# A nanobody against a Kribbella YciI family protein

The nanobody covers a mostly helical surface of a YciI family protein from Kribbella, where exposed hydrophobic side chains lie among charged ones.

Target sequence: MRFLLMLQVSTAVLEKQTEEERTALYAGRREFQQLASEAGELISAQVLADPSTSTVVRGSSGGVPAVLAGESADEFLGGYYLVDVDSRQRAIELADLLPDARIDGHAVEIRPVMFSAAADF

Starting nanobody: QVQLVESGGALVQPGGSLRLSCAASGFTISTAALRWYRQAPGKEREWVAGMLSASGYISYEDSVKGRFTISRDDARNTVYLQMNSLKPEDTAVYYCNVFYRGSYWGQGTQVTVSS

Predicted complex (target, then binder):
Amino acid sequence: MRFLLMLQVSTAVLEKQTEEERTALYAGRREFQQLASEAGELISAQVLADPSTSTVVRGSSGGVPAVLAGESADEFLGGYYLVDVDSRQRAIELADLLPDARIDGHAVEIRPVMFSAAADF
Amino acid sequence: QVQLVESGGALVQPGGSLRLSCAASGFTISTAALRWYRQAPGKEREWVAGMLSASGYISYEDSVKGRFTISRDDARNTVYLQMNSLKPEDTAVYYCNVFYRGSYWGQGTQVTVSS
């Protein structure tokens, strides 16, 4: 079974972190990746930039897509992990390893993957 | 073949201190995720403290912050929980948990804080 473990992060929490706390957070996330990988359960991991750095493309009535800058947000997706596990309970156990599960204002959202496809070569 | 054995639970007066130990065998704790849980009578097991051993990331449940300290001794392959300023609400069975390619639990050690 595949799940997406999503880092739901708070701008306010991140802005209040000291450099030491920030370094520890990233090191803790990296250790999660090692633990999940050693268990044979990590498929991929992505860390995302702030949503203000994103670009949004939307269709328009004129047939030319609108290209928009992303906006700041109080809470946003900071990254995600694709895991392959035997159960939802195992996905919860993996998510509980992440520092973000223990930071007030952060969370780890676990979403089942309904469909997966890989690029052909 | 992985074993976790907790010890150090006792009866203690409010304001007292205890040090819990969790001796691990069958794996090396220095690359594991280490956790302490507790379960009071009639309640669900709750997380108390955790350490990601390789990074040294440590976190605590709010009610124990500043009173409890998780630590480890790699030479003895042992996890500790130093509990200071103990309160009656800290009364519980304390469990060691380790994540290393799987999740493993000890049998628990009883801590009782009472006059």

Numbering runs sequentially along each chain, without an antibody scheme. All structures and binding changes are computed rather than measured, and come from a model's assessment of each interface.

At the start, the binder's CDR2 sits against target E31, while F99 of its CDR3 rests on target R90, L94 and L97. Binder R35 and Y37 both engage target D96. Each mutant is made from, and compared with, the template, meaning the best design so far.

## A54G

Checked in silico, A54G looks like a downgrade. In CDR2, A54 packs against target E31 and hydrogen bonds to it through the backbone, whereas the glycine mutant has no reliable pose. Losing the methyl group may both remove packing and loosen the loop.

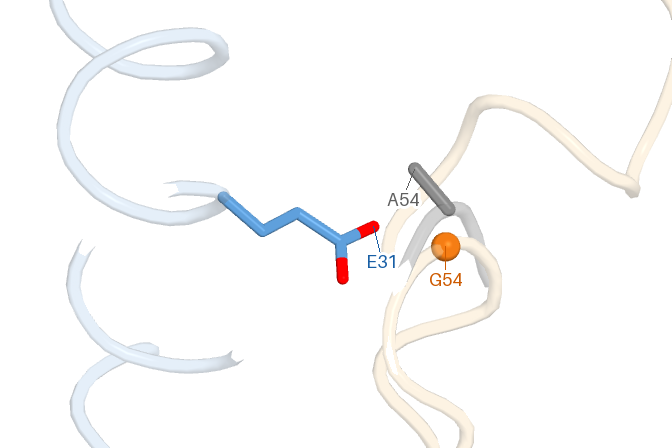
A54G beside target E31, with the old side chain gray, the new one orange and target residues blue. Throughout, dashed lines are the polar contacts of just the one model drawn; a bond that most other predictions lack is treated as absent in the text.

## T31S

The computed result for T31S is essentially unaltered binding. Threonine and serine at this CDR1 position both just graze target L35, so the lost methyl probably contributes little. The template keeps T31.

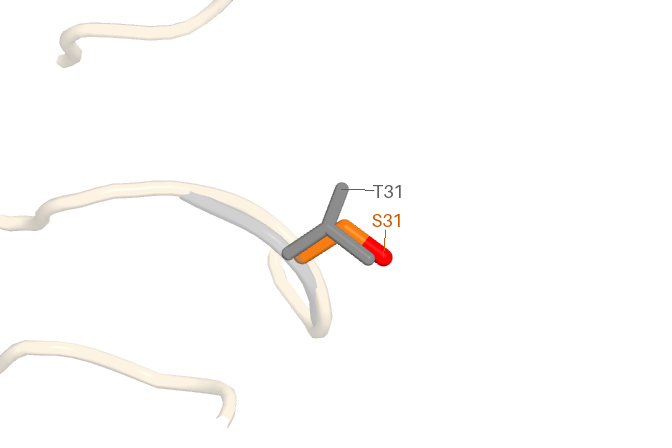
T31S, with no target residue close enough to be drawn.

## L52G

In this binder, L52G is predicted to reduce binding sharply. The CDR2 leucine lies against target G28, E31 and P99, and with glycine the model cannot place the binder confidently. Removing the side chain likely leaves a gap between the target's helices.

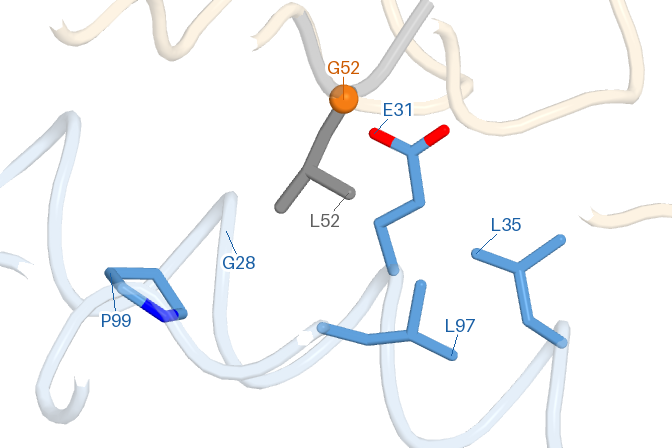
L52G laid onto the template's pose, with target G28, E31, L35, L97 and P99.

## G102P

On a quick computational pass, G102P seems to hurt binding. The CDR3 glycine brushes target R90, while proline makes no lasting contact. New hydrogen bonds run from binder S53, Y100 and R101 to target E31, R90 and the A39 backbone, respectively, but binder L52 leaves target P99. A stiffer loop may shift the whole binder unfavorably.

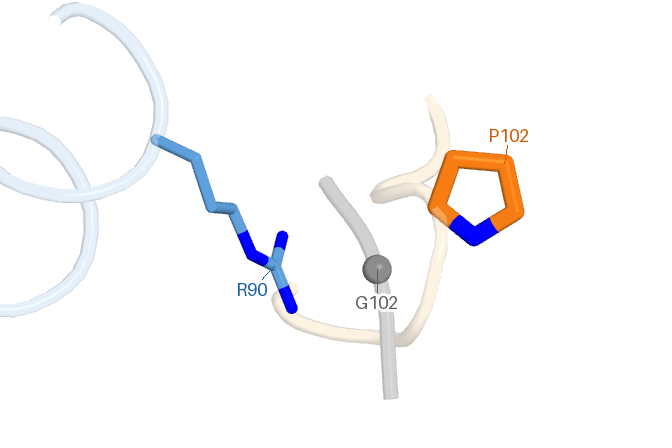
G102P near target R90.

## S55T

The S55T variant shows far poorer predicted binding. In CDR2, S55 packs against target A27 and E31, and hydrogen bonds to E31 through both backbone and side chain. Threonine keeps the hydroxyl yet yields no dependable pose, suggesting that its extra methyl crowds the helix or distorts the turn.

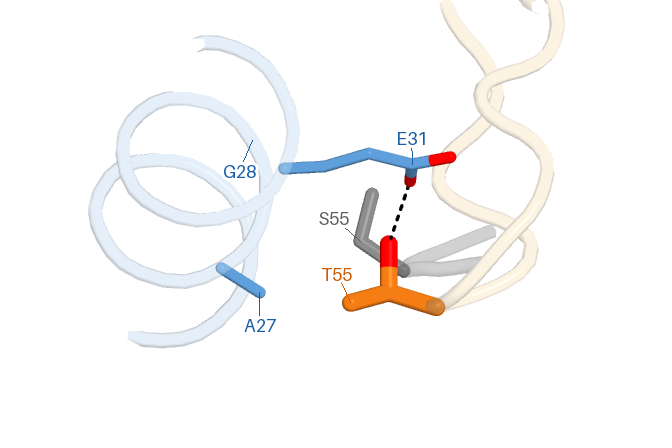
S55T with target A27, G28 and E31.

## L52N/G102S

In silico, L52N/G102S looks like a major downgrade. No convincing complex forms. Asparagine puts a polar amide where leucine meets target G28, E31 and P99, and serine replaces the glycine near target R90. The lost hydrophobic packing is a plausible cause, though neither replacement is tested alone.

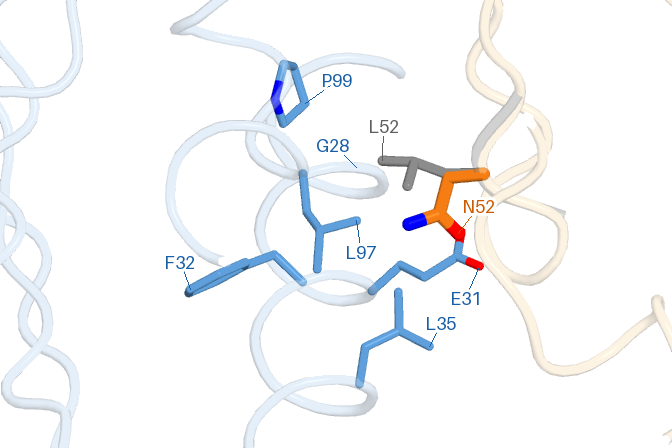
L52N laid onto the template's pose, with target G28, E31, F32, L35, L97 and P99.

## Y57W/F99Y

For Y57W/F99Y, the model computes tighter binding. In CDR2, W57 keeps the tyrosine's contacts with target A24 and P99, and its larger ring also reaches I103. In CDR3, Y99 retains target R90, L94 and L97, adds L35, A36 and A39, and hydrogen bonds to E41, which the phenylalanine side chain cannot do.

Binder R35 also gains a hydrogen bond to the target's E93 backbone, but now lies near the like charge of target R90. Either replacement could account for the gain, and both enter the template.

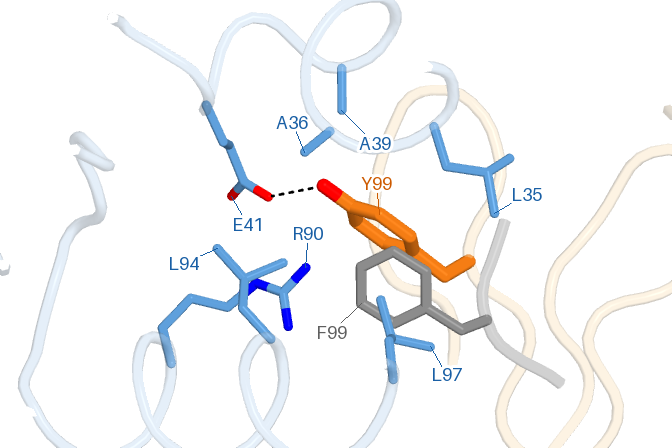
F99Y with target L35, A36, A39, E41, R90, L94 and L97.

## L52Y/Y99F

L52Y/Y99F is expected to reduce binding greatly. The pose becomes uncertain. Reverting binder position 99 removes the hydroxyl that bonds to target E41, but the starting design docks with phenylalanine there. Suspicion therefore falls more on Y52, whose ring may be too bulky beside target G28 and P99, although the pair does not establish this.

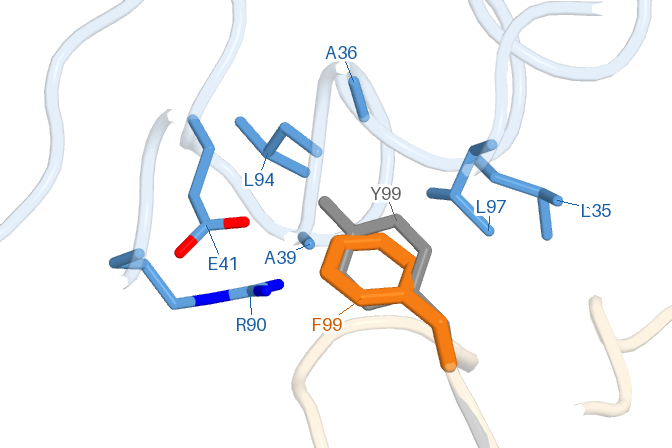
Y99F laid onto the template's pose, with target L35, A36, A39, E41, R90, L94 and L97.

## T31N/Y99V

A quick prediction for T31N/Y99V suggests that it hurts binding badly. The model finds no trustworthy pose. Binder T31 only skims target L35, whereas Y99 spans from target L35 to L97 and bonds to E41. Valine is probably too short for that site, though a contribution from N31 cannot be excluded.

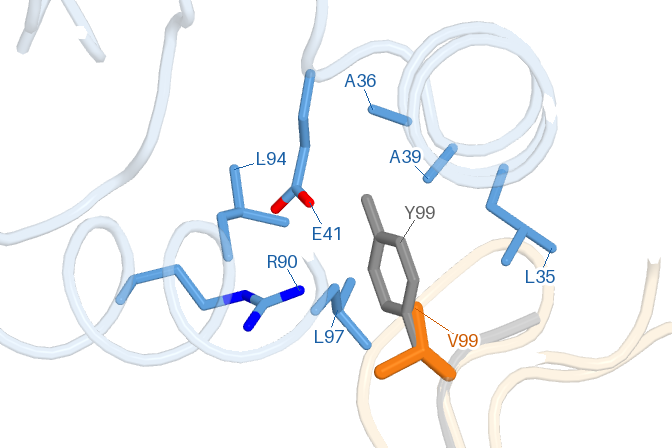
Y99V laid onto the template's pose, with target L35, A36, A39, E41, R90, L94 and L97.

## A54R

The A54R variant shows better modelled binding. Arginine preserves alanine's backbone hydrogen bond and packing with target E31. It also lies along target L35, hydrogen bonds to Q34 and forms a salt bridge with E38. A long side chain with a positive tip appears well matched to this acidic helix face, and R54 joins the template.

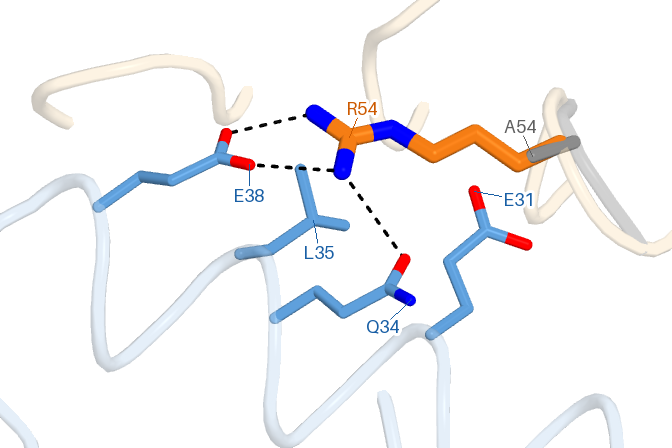
A54R with target E31, Q34, L35 and E38.

## Y99R

Checked computationally, Y99R looks like a severe downgrade. Tyrosine's packing among target L35, A36, A39, L94 and L97 gives way to an unresolved pose. Arginine could in principle pair with target E41, but it likely fits poorly among the hydrophobic residues and brings positive charge near target R90.

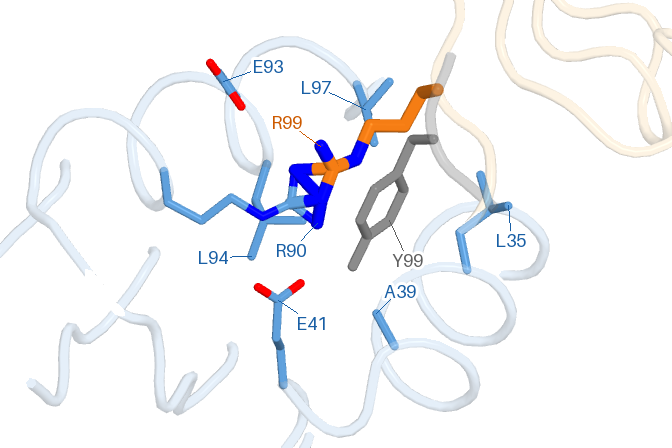
Y99R with target L35, A39, E41, R90, E93, L94 and L97.

## R35V

Computed binding for R35V is tighter. In the template, this CDR1 arginine packs against target L97 and bonds to the E93 backbone, but sits close to positive R90. Valine makes only a glancing contact with L97.

Binder A33 now settles against target L97 and binder S103 hydrogen bonds to target R90, while binder S55 loses its packing on E31. Relief of repulsion and crowding may explain the gain. V35 is carried forward.

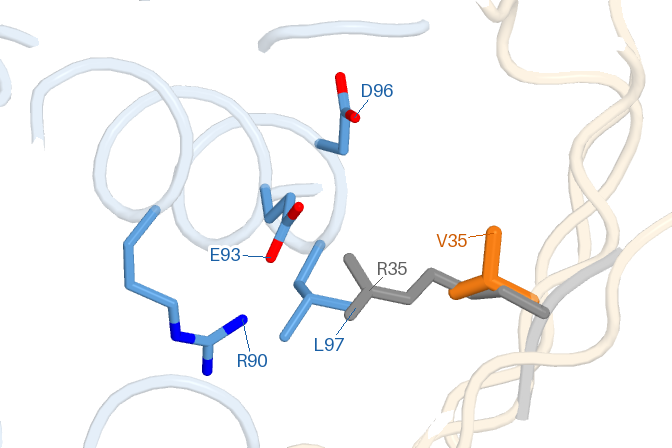
R35V with target R90, E93, D96 and L97.

## L52R

In this binder, L52R strongly reduces predicted binding. Leucine's fit against target G28, E31 and P99 is replaced by no credible pose, despite the nearby negative charge of E31. The site seems to need a compact hydrophobic group.

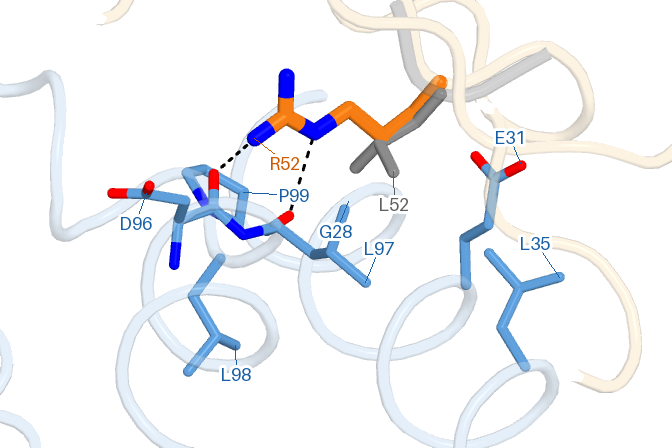
L52R with target G28, E31, L35, D96, L97, L98 and P99.

## Y100I

On a quick modelling pass, Y100I seems binding-neutral. The CDR3 tyrosine grazes target E38, and isoleucine grazes both L35 and E38. Such marginal contacts probably matter little, and the template retains Y100.

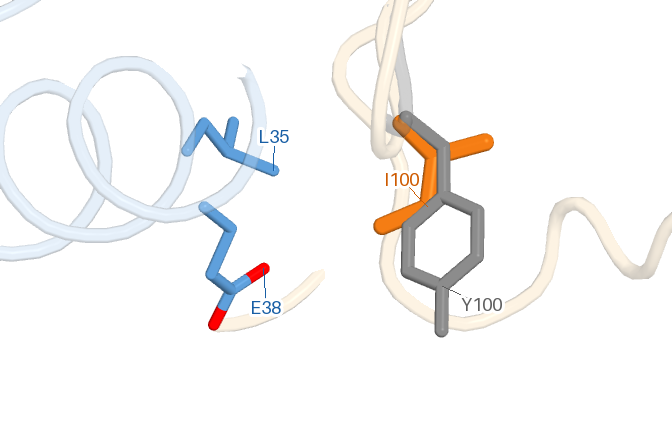
Y100I with target L35 and E38.

## S53P

The S53P variant shows poorer predicted binding. In CDR2, the S53 backbone hydrogen bonds to target E31, while proline, lacking an amide hydrogen, only packs against it. Binder L52 also loses target E31 and P99, and binder R54 loses target L35, so the disturbance appears to spread along the loop.

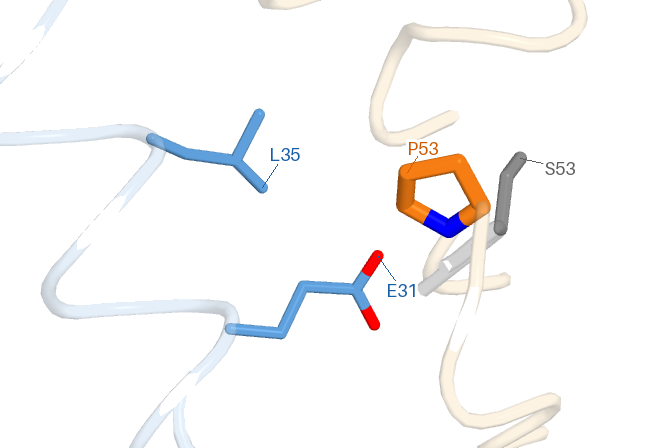
S53P with target E31 and L35.

## Y100F/R101K

Checked in silico, Y100F/R101K looks like a wash. In CDR3, F100 keeps tyrosine's light touch on target E38 and adds one on L35. K101, like arginine, just reaches target E38 and A39. Both are conservative replacements at the rim, and neither is kept.

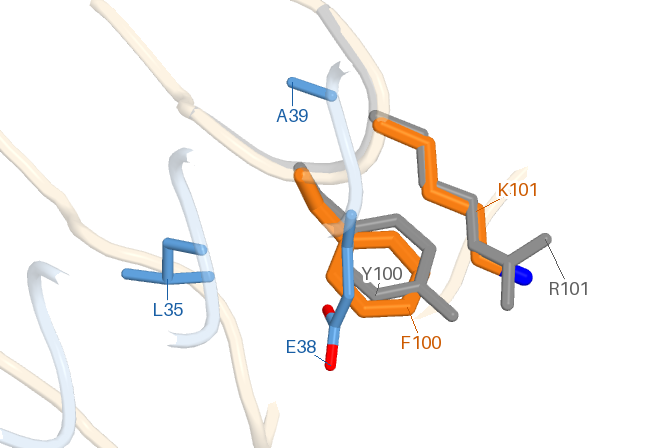
Y100F/R101K with target L35, E38 and A39.

## The resulting design

The best design is R35V/A54R/Y57W/F99Y. Its interface is modelled with confidence, and its predicted binding is far better than that of the starting nanobody.

Final sequence: QVQLVESGGALVQPGGSLRLSCAASGFTISTAALVWYRQAPGKEREWVAGMLSRSGWISYEDSVKGRFTISRDDARNTVYLQMNSLKPEDTAVYYCNVYYRGSYWGQGTQVTVSS

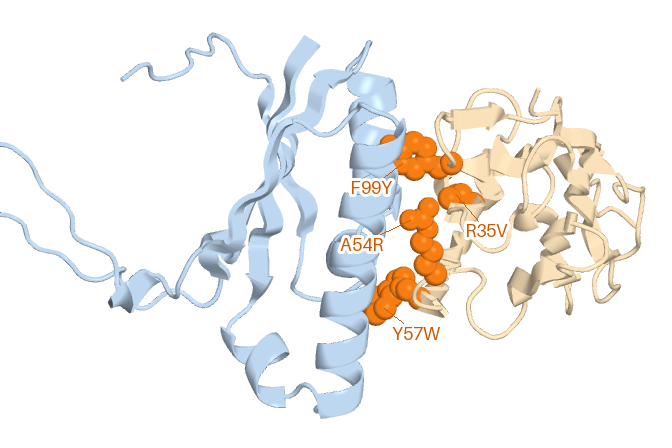
The final complex, with the target pale blue, the binder pale orange and side chains that differ from the start as orange spheres.

## What this target wants

The predictions favor a CDR2 that holds target E31 through the backbone of binder residues 53 to 55, with serine at 53 and 55. They favor leucine at 52 against target G28 and P99, and arginine at 54 reaching target Q34 and E38.

The other anchor is an aromatic ring at binder position 99, among target L35, L94 and L97. Tyrosine there, bonded to target E41, is favored in combination with tryptophan at 57 over target A24, P99 and I103. Small, neutral valine is preferred to arginine at binder position 35, near target R90. Framework Y37 and W47 cover target D96 and R102 but are not varied.

Binder positions 31, 100 and 101 tolerate some replacements without predicted gain. The models argue against glycine at 52 or 54, proline at 53 or 102, threonine at 55, and arginine in the largely hydrophobic sites at 52 and 99.